# A nanobody against a porin domain from a Solemya velum gill symbiont

The starting design is a 125-residue nanobody that lies mostly across the strands of its target, a porin domain-containing protein from a Solemya velum gill symbiont. CDR3 covers a stretch from target A22 to G83, CDR2 reaches target T54, W56 and D89, and the framework meets target K7 and E29. Every structure and outcome here comes from computation, with no binding measured.

Target sequence: MGDGDDKLLVTAGYTMNNVTVAGLYQEYEDDKTALLSVGVAMGNNNFVVKYGQTDWRDGYPTSTVWGIGAEHKLSKRSTAYIGYATSDDMYDDGKSTFSAGMIHNF

Starting nanobody: EVQLVESGGGLVQPGGSLRLSCAASGVTSSPILMGWFRQAPGKGREFVATHLSLYSRDRTNYADSVKGRFTISRDNAGNSVYLQMNSLRAEDTAVYYCLFILDSFSARDILKDYWGQGTQVTVSS

Co-folded model of the target and the binder:
């Protein structure tokens, strides 16, 4: 396998009972990105925390991202969610995102 | 259900160009990563290009064999990714697959990868 070619993308996830843990790793040349997300289901709710970081080539400061959110089942076919994520980039101000929405499965 | 549909493949002469499109349906958030991979007959699936949207600036990455000839881009208003392929060569012949990775606040899409069914690109005289 060509995993040693400095270009790699791996994702993995595991769910046990009410807990889901998922990860992503990407390497491109000397840039290395790792993400981890954990979800916990509690009744009609699911709570998620997220963390990621990137170690940049050439010794630039590490970038990070954090997030927290929740999903609530309104019915068998509808869920609502909210979330907040914030990041810190190597150049300037990070990015902050509020998310809110509804998923409806017809 | 999230579904990815590739289009734009076909038969083209060496030196020609094609533009692949991949459209997603059923998504609830922008993907953190979109990409293109290809598989030639008798070979494994290989990386072509990725677009990472994780921090304030997006990052694009390319395989050495396609740098300068291929350009990945996305539709900021929708959930589509494109691959502009210029100066095509016979060795670019393969089935091209798109990849979306979603990391939303929904239990369905916690760092979840989705693949398209592929579109054939054939470069031949």
């Amino acid at each position: 396998m060509g995993d040693g070619d400095d270009k790699l993308l791996v994702t993995a996830g595991y769910t046990m009972n009410n807990v889901t843990v998922a990860g992503l790793y990407q390497e491109y040349e000397d840039d290395k990105t790792a993400l981890l997300s954990v979800g916990v289901a509690m009744g009609n709710n699911n709570f998620v925390v997220k963390y990621g970081q990137t170690d940049w080539r050439d010794g630039y400061p590490t970038s990070t991202v954090w997030g927290i959110g929740a999903e609530h089942k309104l019915s068998k076919r509808s869920t609502a969610y909210i979330g907040y994520a914030t990041s810190d980039d190597m150049y300037d101000d990070g990015k902050s995102t509020f998310s809110a929405g509804m998923i409806h499965n017809f | 259900e999230v579904q990815l549909v590739e289009s734009g493949g076909g038969l083209v002469q060496p030196g020609g160009s094609l533009r692949l499109s991949c459209a997603a349906s059923g998504v609830t958030s922008s993907p953190i990563l979109m990409g293109w991979f290809r598989q030639a007959p008798g070979k494994g699936r290989e990386f072509v290009a990725t677009h990472l949207s994780l921090y304030s600036r997006d990052r694009t990455n390319y395989a050495d064999s396609v740098k300068g000839r291929f350009t990945i881009s996305r539709d900021n208003a929708g959930n589509s990714v494109y691959l502009q392929m210029n100066s095509l060569r016979a060795e670019d012949t393969a089935v091209y697959y798109c990849l979306f990775i979603l990391d939303s606040f929904s239990a369905r899409d916690i760092l979840k990868d989705y693949w398209g069914q592929g579109t054939q690109v054939t470069v031949s005289s």

Numbering is sequential along each chain, not by an antibody scheme. Each round mutates the incumbent, the best binder so far, and is compared with it.

## CDR1 and CDR2

Q: Binder I32 grazes target L24 and L35, while Y55 hydrogen-bonds to target T54 and packs against W56 and S63 through V65. What does I32K/Y55K do?

A: The modelled interface deteriorates, and the starting design stays. K32 packs on target L35, while K55 meets target S87 and forms a salt bridge with D92. These probably cannot replace the tyrosine's broad contact, though either lysine could be responsible.

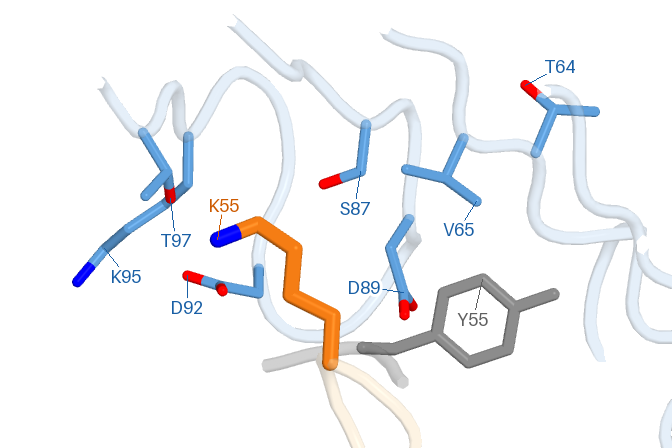
Y55K near target V65, S87 and D92, with the old side chain gray, the new one orange and target residues blue. Dashes in these pictures mark polar contacts in a single prediction; the text counts only contacts that most of the models share.

Q: Binder L52 only brushes target Q26 and T33. How does L52E fare?

A: Predicted affinity is higher, and E52 is carried forward. The pose shifts, and the glutamate forms a salt bridge with target K7 and a hydrogen bond with Q26. Binder T50 moves its hydrogen bond from Q26 to K7. An acid likely suits this polar spot better than an underused leucine.

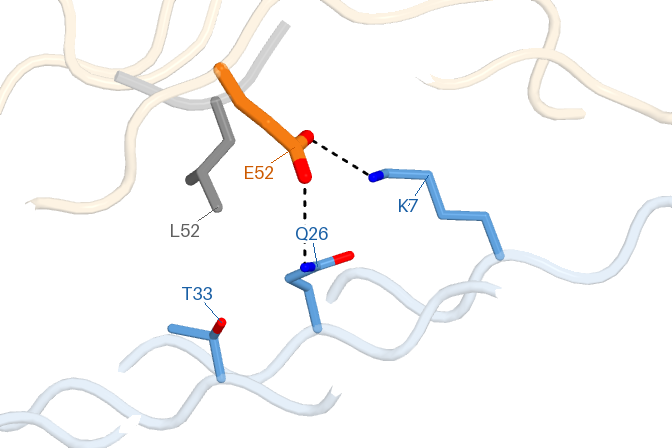
L52E with target K7, Q26 and T33.

## Along the target's strands

Q: Binder L99 makes marginal contact with target L9. Does L99M matter?

A: The prediction is essentially unchanged, so L99 stays. Methionine is just as marginal against target L9, suggesting that neither side chain contributes much.

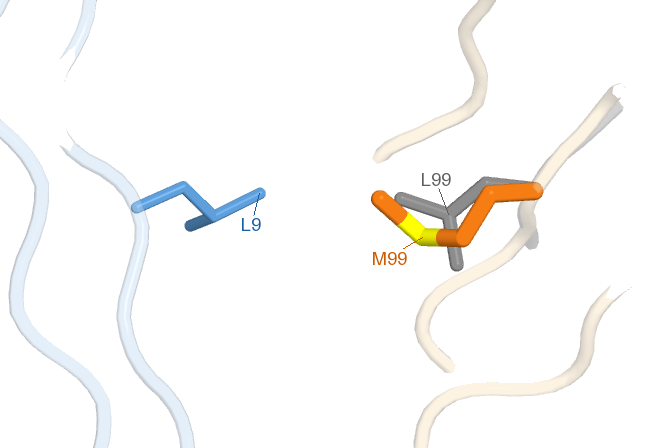
L99M beside target L9.

Q: Binder L33 packs on target L9, and S106 hydrogen-bonds to target E71 and touches Y81. What follows from L33D/S106H?

A: A large predicted loss follows, and both mutations are dropped. D33 trades its hydrophobic contact for a salt bridge with target K7, while H106 finds no steady partner. Lost packing, the lost bond to E71, or both may explain it.

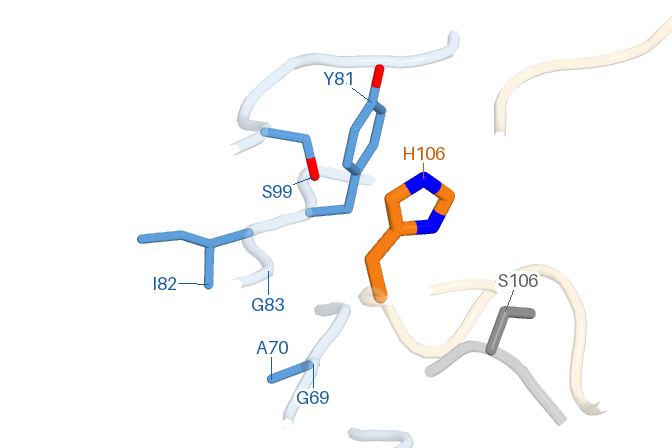
S106H near target Y81, I82 and G83, with the old binder laid onto the new pose.

Q: Binder L54 lies against target L24, Q26 and T33, and L111 against target A22, G23, L24 and L35. What happens with L54I/L111I?

A: The modelled interface improves, and the pair joins the incumbent. I54 packs on target L35, while I111 gives up target L24 and adds L36 and S37. Binder Y55 also regains hydrogen bonds to target T54. The branched I54 may seat its neighbour better, but this round does not separate the mutations.

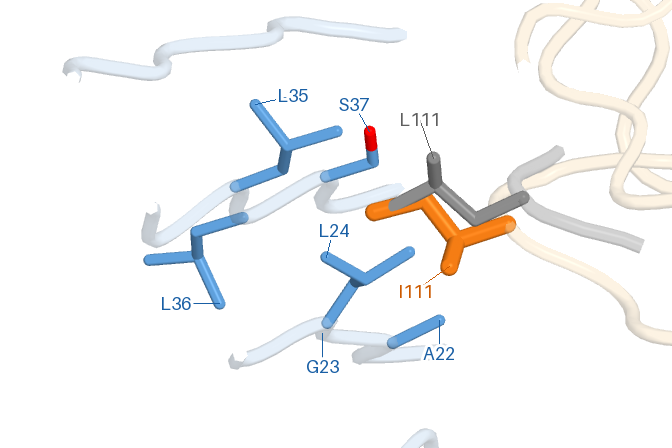
L111I among target A22, G23, L24, L35, L36 and S37.

Q: With binder I54 on target L35 and S106 bonded to target E71, what comes of I54T/S106P?

A: Predicted affinity is far lower, and the incumbent stands. Neither new residue holds a steady contact, the pose shifts, and binder Y55 loses its bond to the backbone of target T54. Threonine offers less hydrophobic surface and proline cannot donate a hydrogen bond, so both are plausible causes.

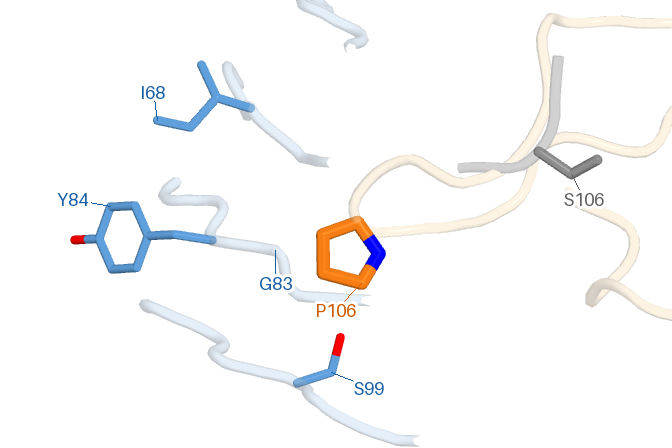
S106P near target I68, G83, Y84 and S99, with the old binder laid onto the new pose.

Q: Binder I111 touches target A22, G23 and L35 through S37. What does reversing that mutation alone, I111L, show?

A: The modelled interface is about as good, and I111 remains. Leucine covers the same residues plus target L24. The patch seems to accept either isomer, which points to L54I as the source of the earlier gain.

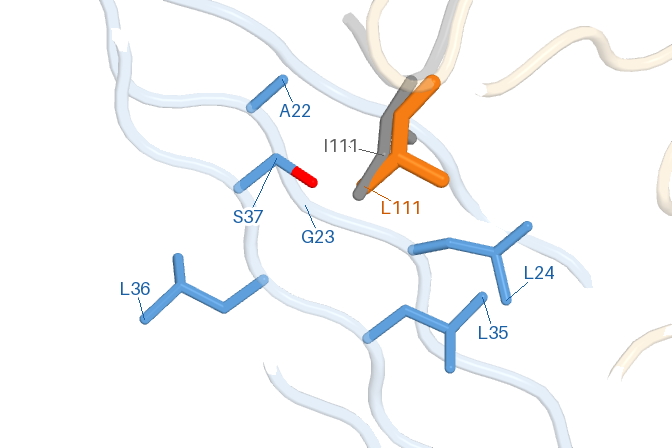
I111L against target A22 through L24 and L35 through S37.

Q: Binder R108 barely reaches target T79 and N105, while I110 packs on target S37 and V38. How does R108Y/I110P turn out?

A: The modelled interface deteriorates sharply, so neither is kept. Y108 skims target T15 and T20, and P110 rests on target T20, A22 and S37. Binder D103 loses its hydrogen bond to S37. Proline may distort CDR3, although the tyrosine's share is unknown.

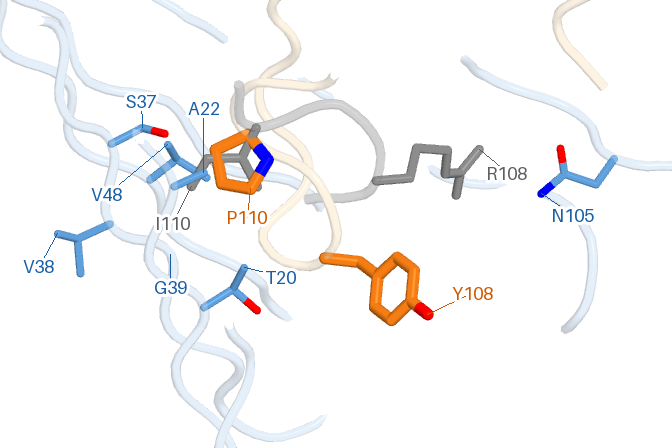
I110P and R108Y with target T20, A22, S37, V38 and N105.

## The charged contacts of CDR2 and the CDR3 patch

Q: Binder R57 bonds through its backbone to target D89, packs on Y91 and forms a salt bridge with D93. I111 still sits by target A22 and L35. What is the effect of R57V/I111F?

A: The predicted loss is large, and the incumbent holds. V57 has no steady contact, and binder R59 loses its salt bridge with target D89. F111 touches the same residues as leucine did. Removing a positive charge from this acidic region is a likely cost, but the ring's bulk may also matter.

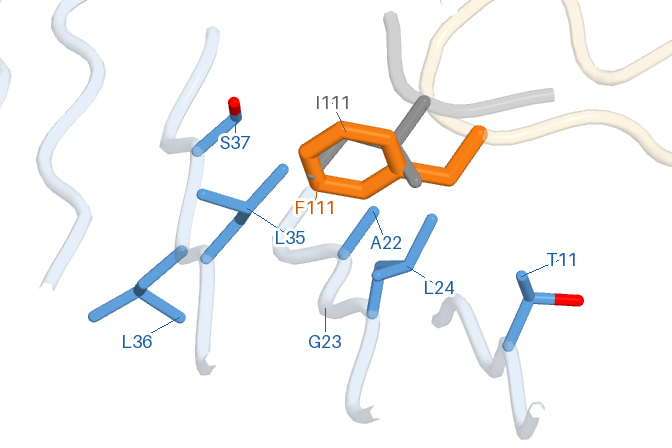
I111F with target A22, L24, L35 and S37.

Q: Binder E52 pairs with target K7 and Q26, and R57 with target D89 and D93. Where does E52K/R57V lead?

A: It leads to much lower predicted affinity and is discarded. K52 hydrogen-bonds to target Q26 and T33, and V57 packs on target W56, D89 and M90. Both original salt bridges are gone, and a lysine near target K7 presumably makes a poor charge match.

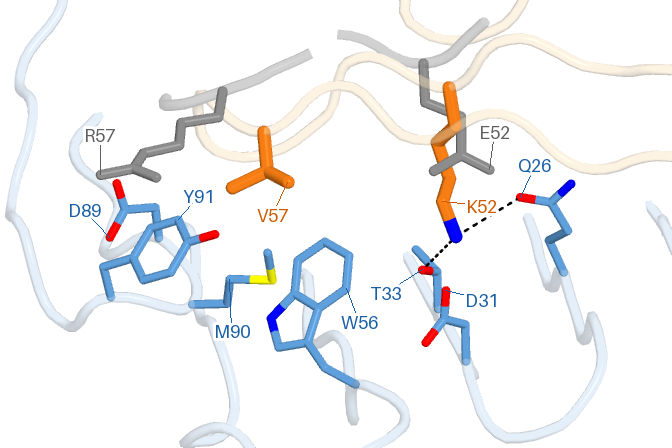
R57V and E52K with target Q26, T33, W56, D89 and M90.

Q: Binder I110 contacts target S37 and V38, next to I111 on the patch around target A22 and L35. What about I110M/I111L?

A: This is a predicted gain, and both mutations enter the incumbent. M110 keeps target S37 and V38 and adds T20 and G39, while L111 picks up target L24 and leaves S37. Since I111L alone is neutral, methionine probably supplies the benefit, its long, flexible chain spreading over small target residues.

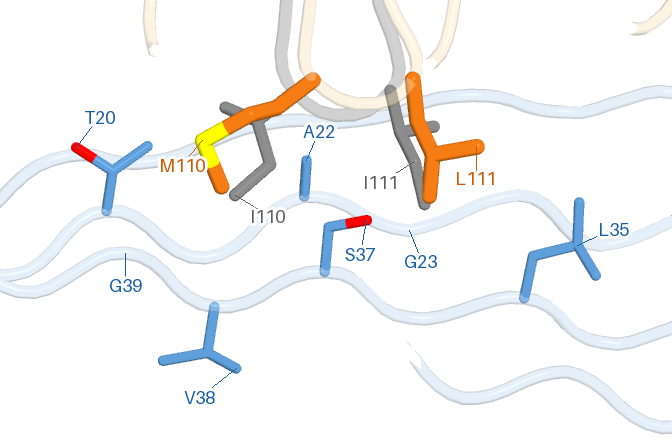
I111L and I110M over target T20, A22, L35, S37, V38 and G39.

Q: Binder Y55 bonds to target T54 and packs from W56 across to V65 and D89, while R57 engages target D89, Y91 and D93. What does Y55A/R57Q bring?

A: The modelled interface deteriorates, and the pair is set aside. A55 makes only glancing contacts. Q57 packs on target W56 and M90 and bonds to the M90 backbone, apparently too little to offset losing both ring and charge.

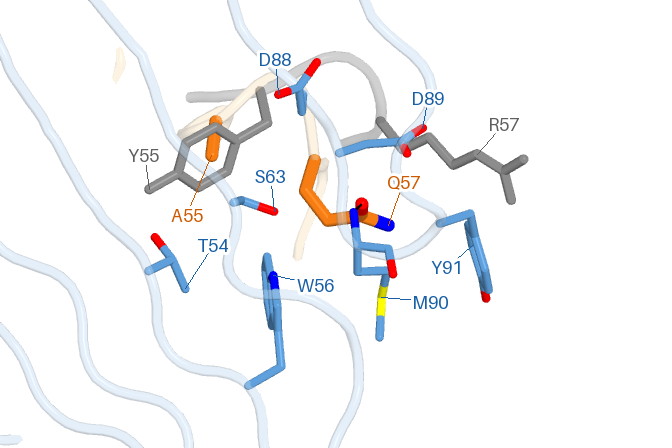
Y55A and R57Q with target T54, W56, D89 and M90.

Q: Binder S56 hydrogen-bonds to target D89 and D93 and touches K95, beside R57 and its salt bridge to D93. How does S56E/R57V compare?

A: Predicted affinity is lower, leaving the incumbent in place. E56 forms a salt bridge with target K95 and a hydrogen bond with T97, and V57 packs on target W56 and D89. Binder Y55 loses its bonds to target T54. A more negative CDR2 probably suits the nearby aspartates poorly, despite the new bridge.

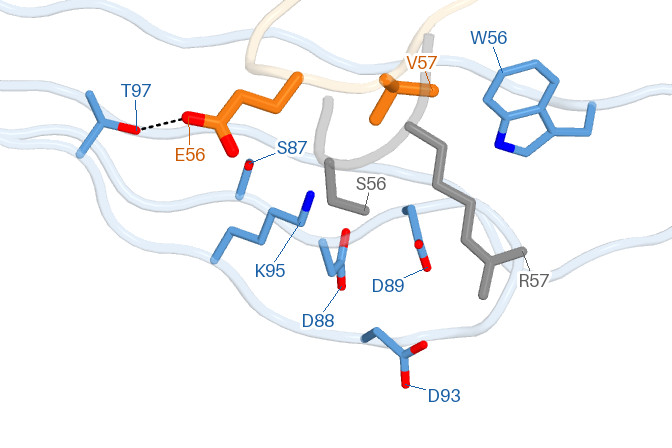
S56E and R57V with target W56, D89, D93, K95 and T97.

## The packing residues of CDR2 and CDR3

Q: Binder I54 rests on target L35, and I101 on target L9 and L24. What results from I54L/I101F?

A: A steep predicted loss results, and both isoleucines stay. L54 still touches target L35, while F101 keeps target L24 but exchanges L9 for T11. Binder S56 and R59 lose bonds to target D93 and D89, respectively. The larger ring may displace the binder, though the contacts do not settle the cause.

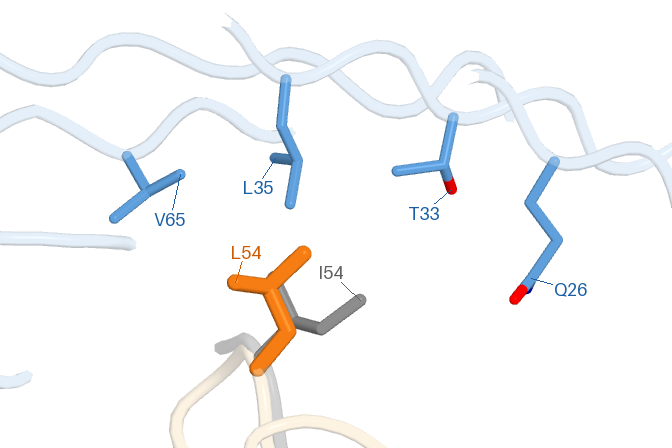
I54L with target Q26, T33, L35 and V65.

Q: Binder Y55 hydrogen-bonds to both the side chain and backbone of target T54, and R108 now packs on target I103. What does Y55F/R108S change?

A: The modelled interface deteriorates, so the incumbent is retained. F55 packs on target Q53, T54 and S63 through V65 but makes no hydrogen bonds, and S108 has no steady contact. The missing hydroxyl may matter, as may the arginine's packing.

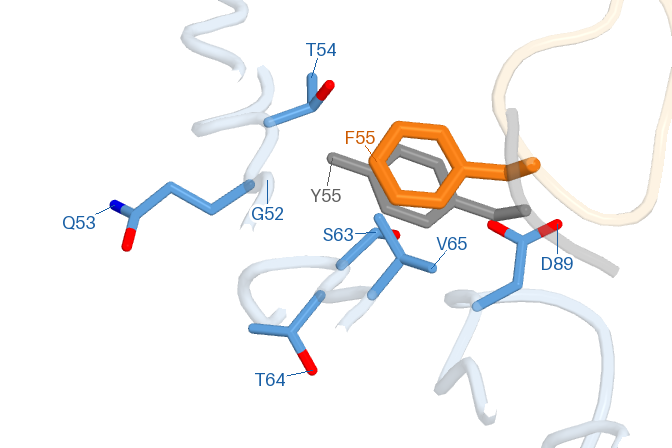
Y55F with target Q53, T54, S63, T64 and V65.

Q: Binder Y55 bonds to target T54, and M110 spans target T20 and S37 through G39. How does Y55F/M110P perform?

A: Predicted affinity falls a long way, and neither mutation survives. F55 again packs without hydrogen bonds. P110 touches target T20, S37 and V48 and bonds through its backbone to K50, while binder D103 again loses target S37. Both designs with P110 fare very poorly, suggesting that proline misshapes this loop.

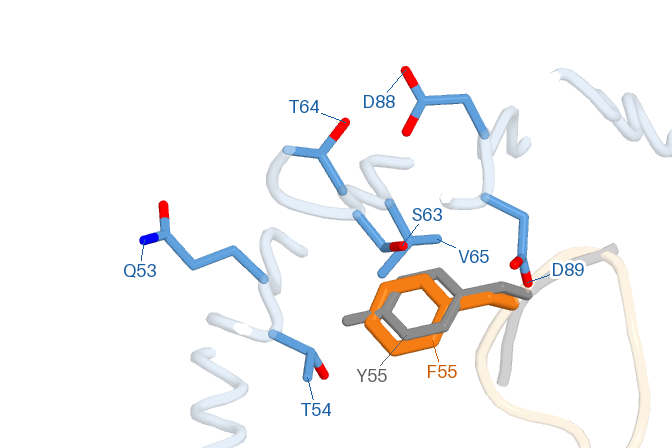
Y55F beside target T54, V65 and D89.

Q: Binder D113 hydrogen-bonds to target T11, and Y55 holds target T54 and its surroundings. What is the result of Y55L/D113S?

A: The modelled interface deteriorates greatly, and the incumbent is unchanged. L55 packs on target L35, Q53 and V65, leaving T54, while S113 scarcely reaches target T11. Each mutation removes hydrogen bonding, so either may contribute.

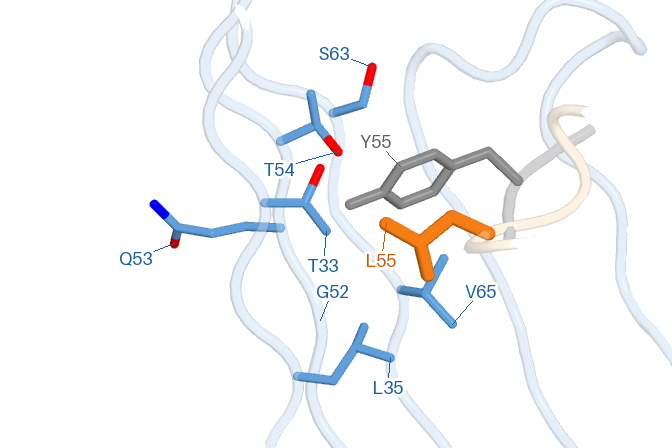
Y55L with target L35, Q53, T54 and V65.

## What the target wants

The best design overall carries L52E/L54I/I110M, with position 111 back at leucine. Its modelled interface is confident and far better than the start's.

Final nanobody: EVQLVESGGGLVQPGGSLRLSCAASGVTSSPILMGWFRQAPGKGREFVATHESIYSRDRTNYADSVKGRFTISRDNAGNSVYLQMNSLRAEDTAVYYCLFILDSFSARDMLKDYWGQGTQVTVSS

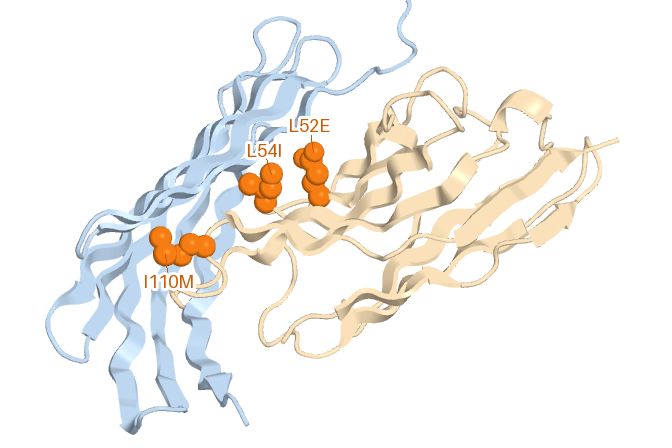
The final complex, with the target pale blue, the binder pale orange and side chains that differ from the start as orange spheres.

In CDR2, the predictions favor an acid at binder 52 for target K7 and Q26, isoleucine at 54 for target L35, and tyrosine at 55 to combine packing with hydrogen bonds to target T54. Serine at 56 and arginine at 57 suit target D89 and D93. Every replacement at 55 or 57 comes with a predicted loss, though always alongside another mutation.

In CDR3, they favor methionine at binder 110 over target T20 and S37 through G39, leucine or isoleucine at 111, and serine at 106 for target E71. Binder L33 and I101 provide aliphatic packing on target L9, while 99 accepts leucine or methionine. Binder D103 on target K50 and F105 over target V48 and G69 also carry the modelled interface, but are never varied.

On the evidence of paired mutations, the predictions argue against proline at 106 or 110, phenylalanine at 101 or 111, a positive charge at 52, and giving up established packing or hydrogen bonds for a lone new salt bridge.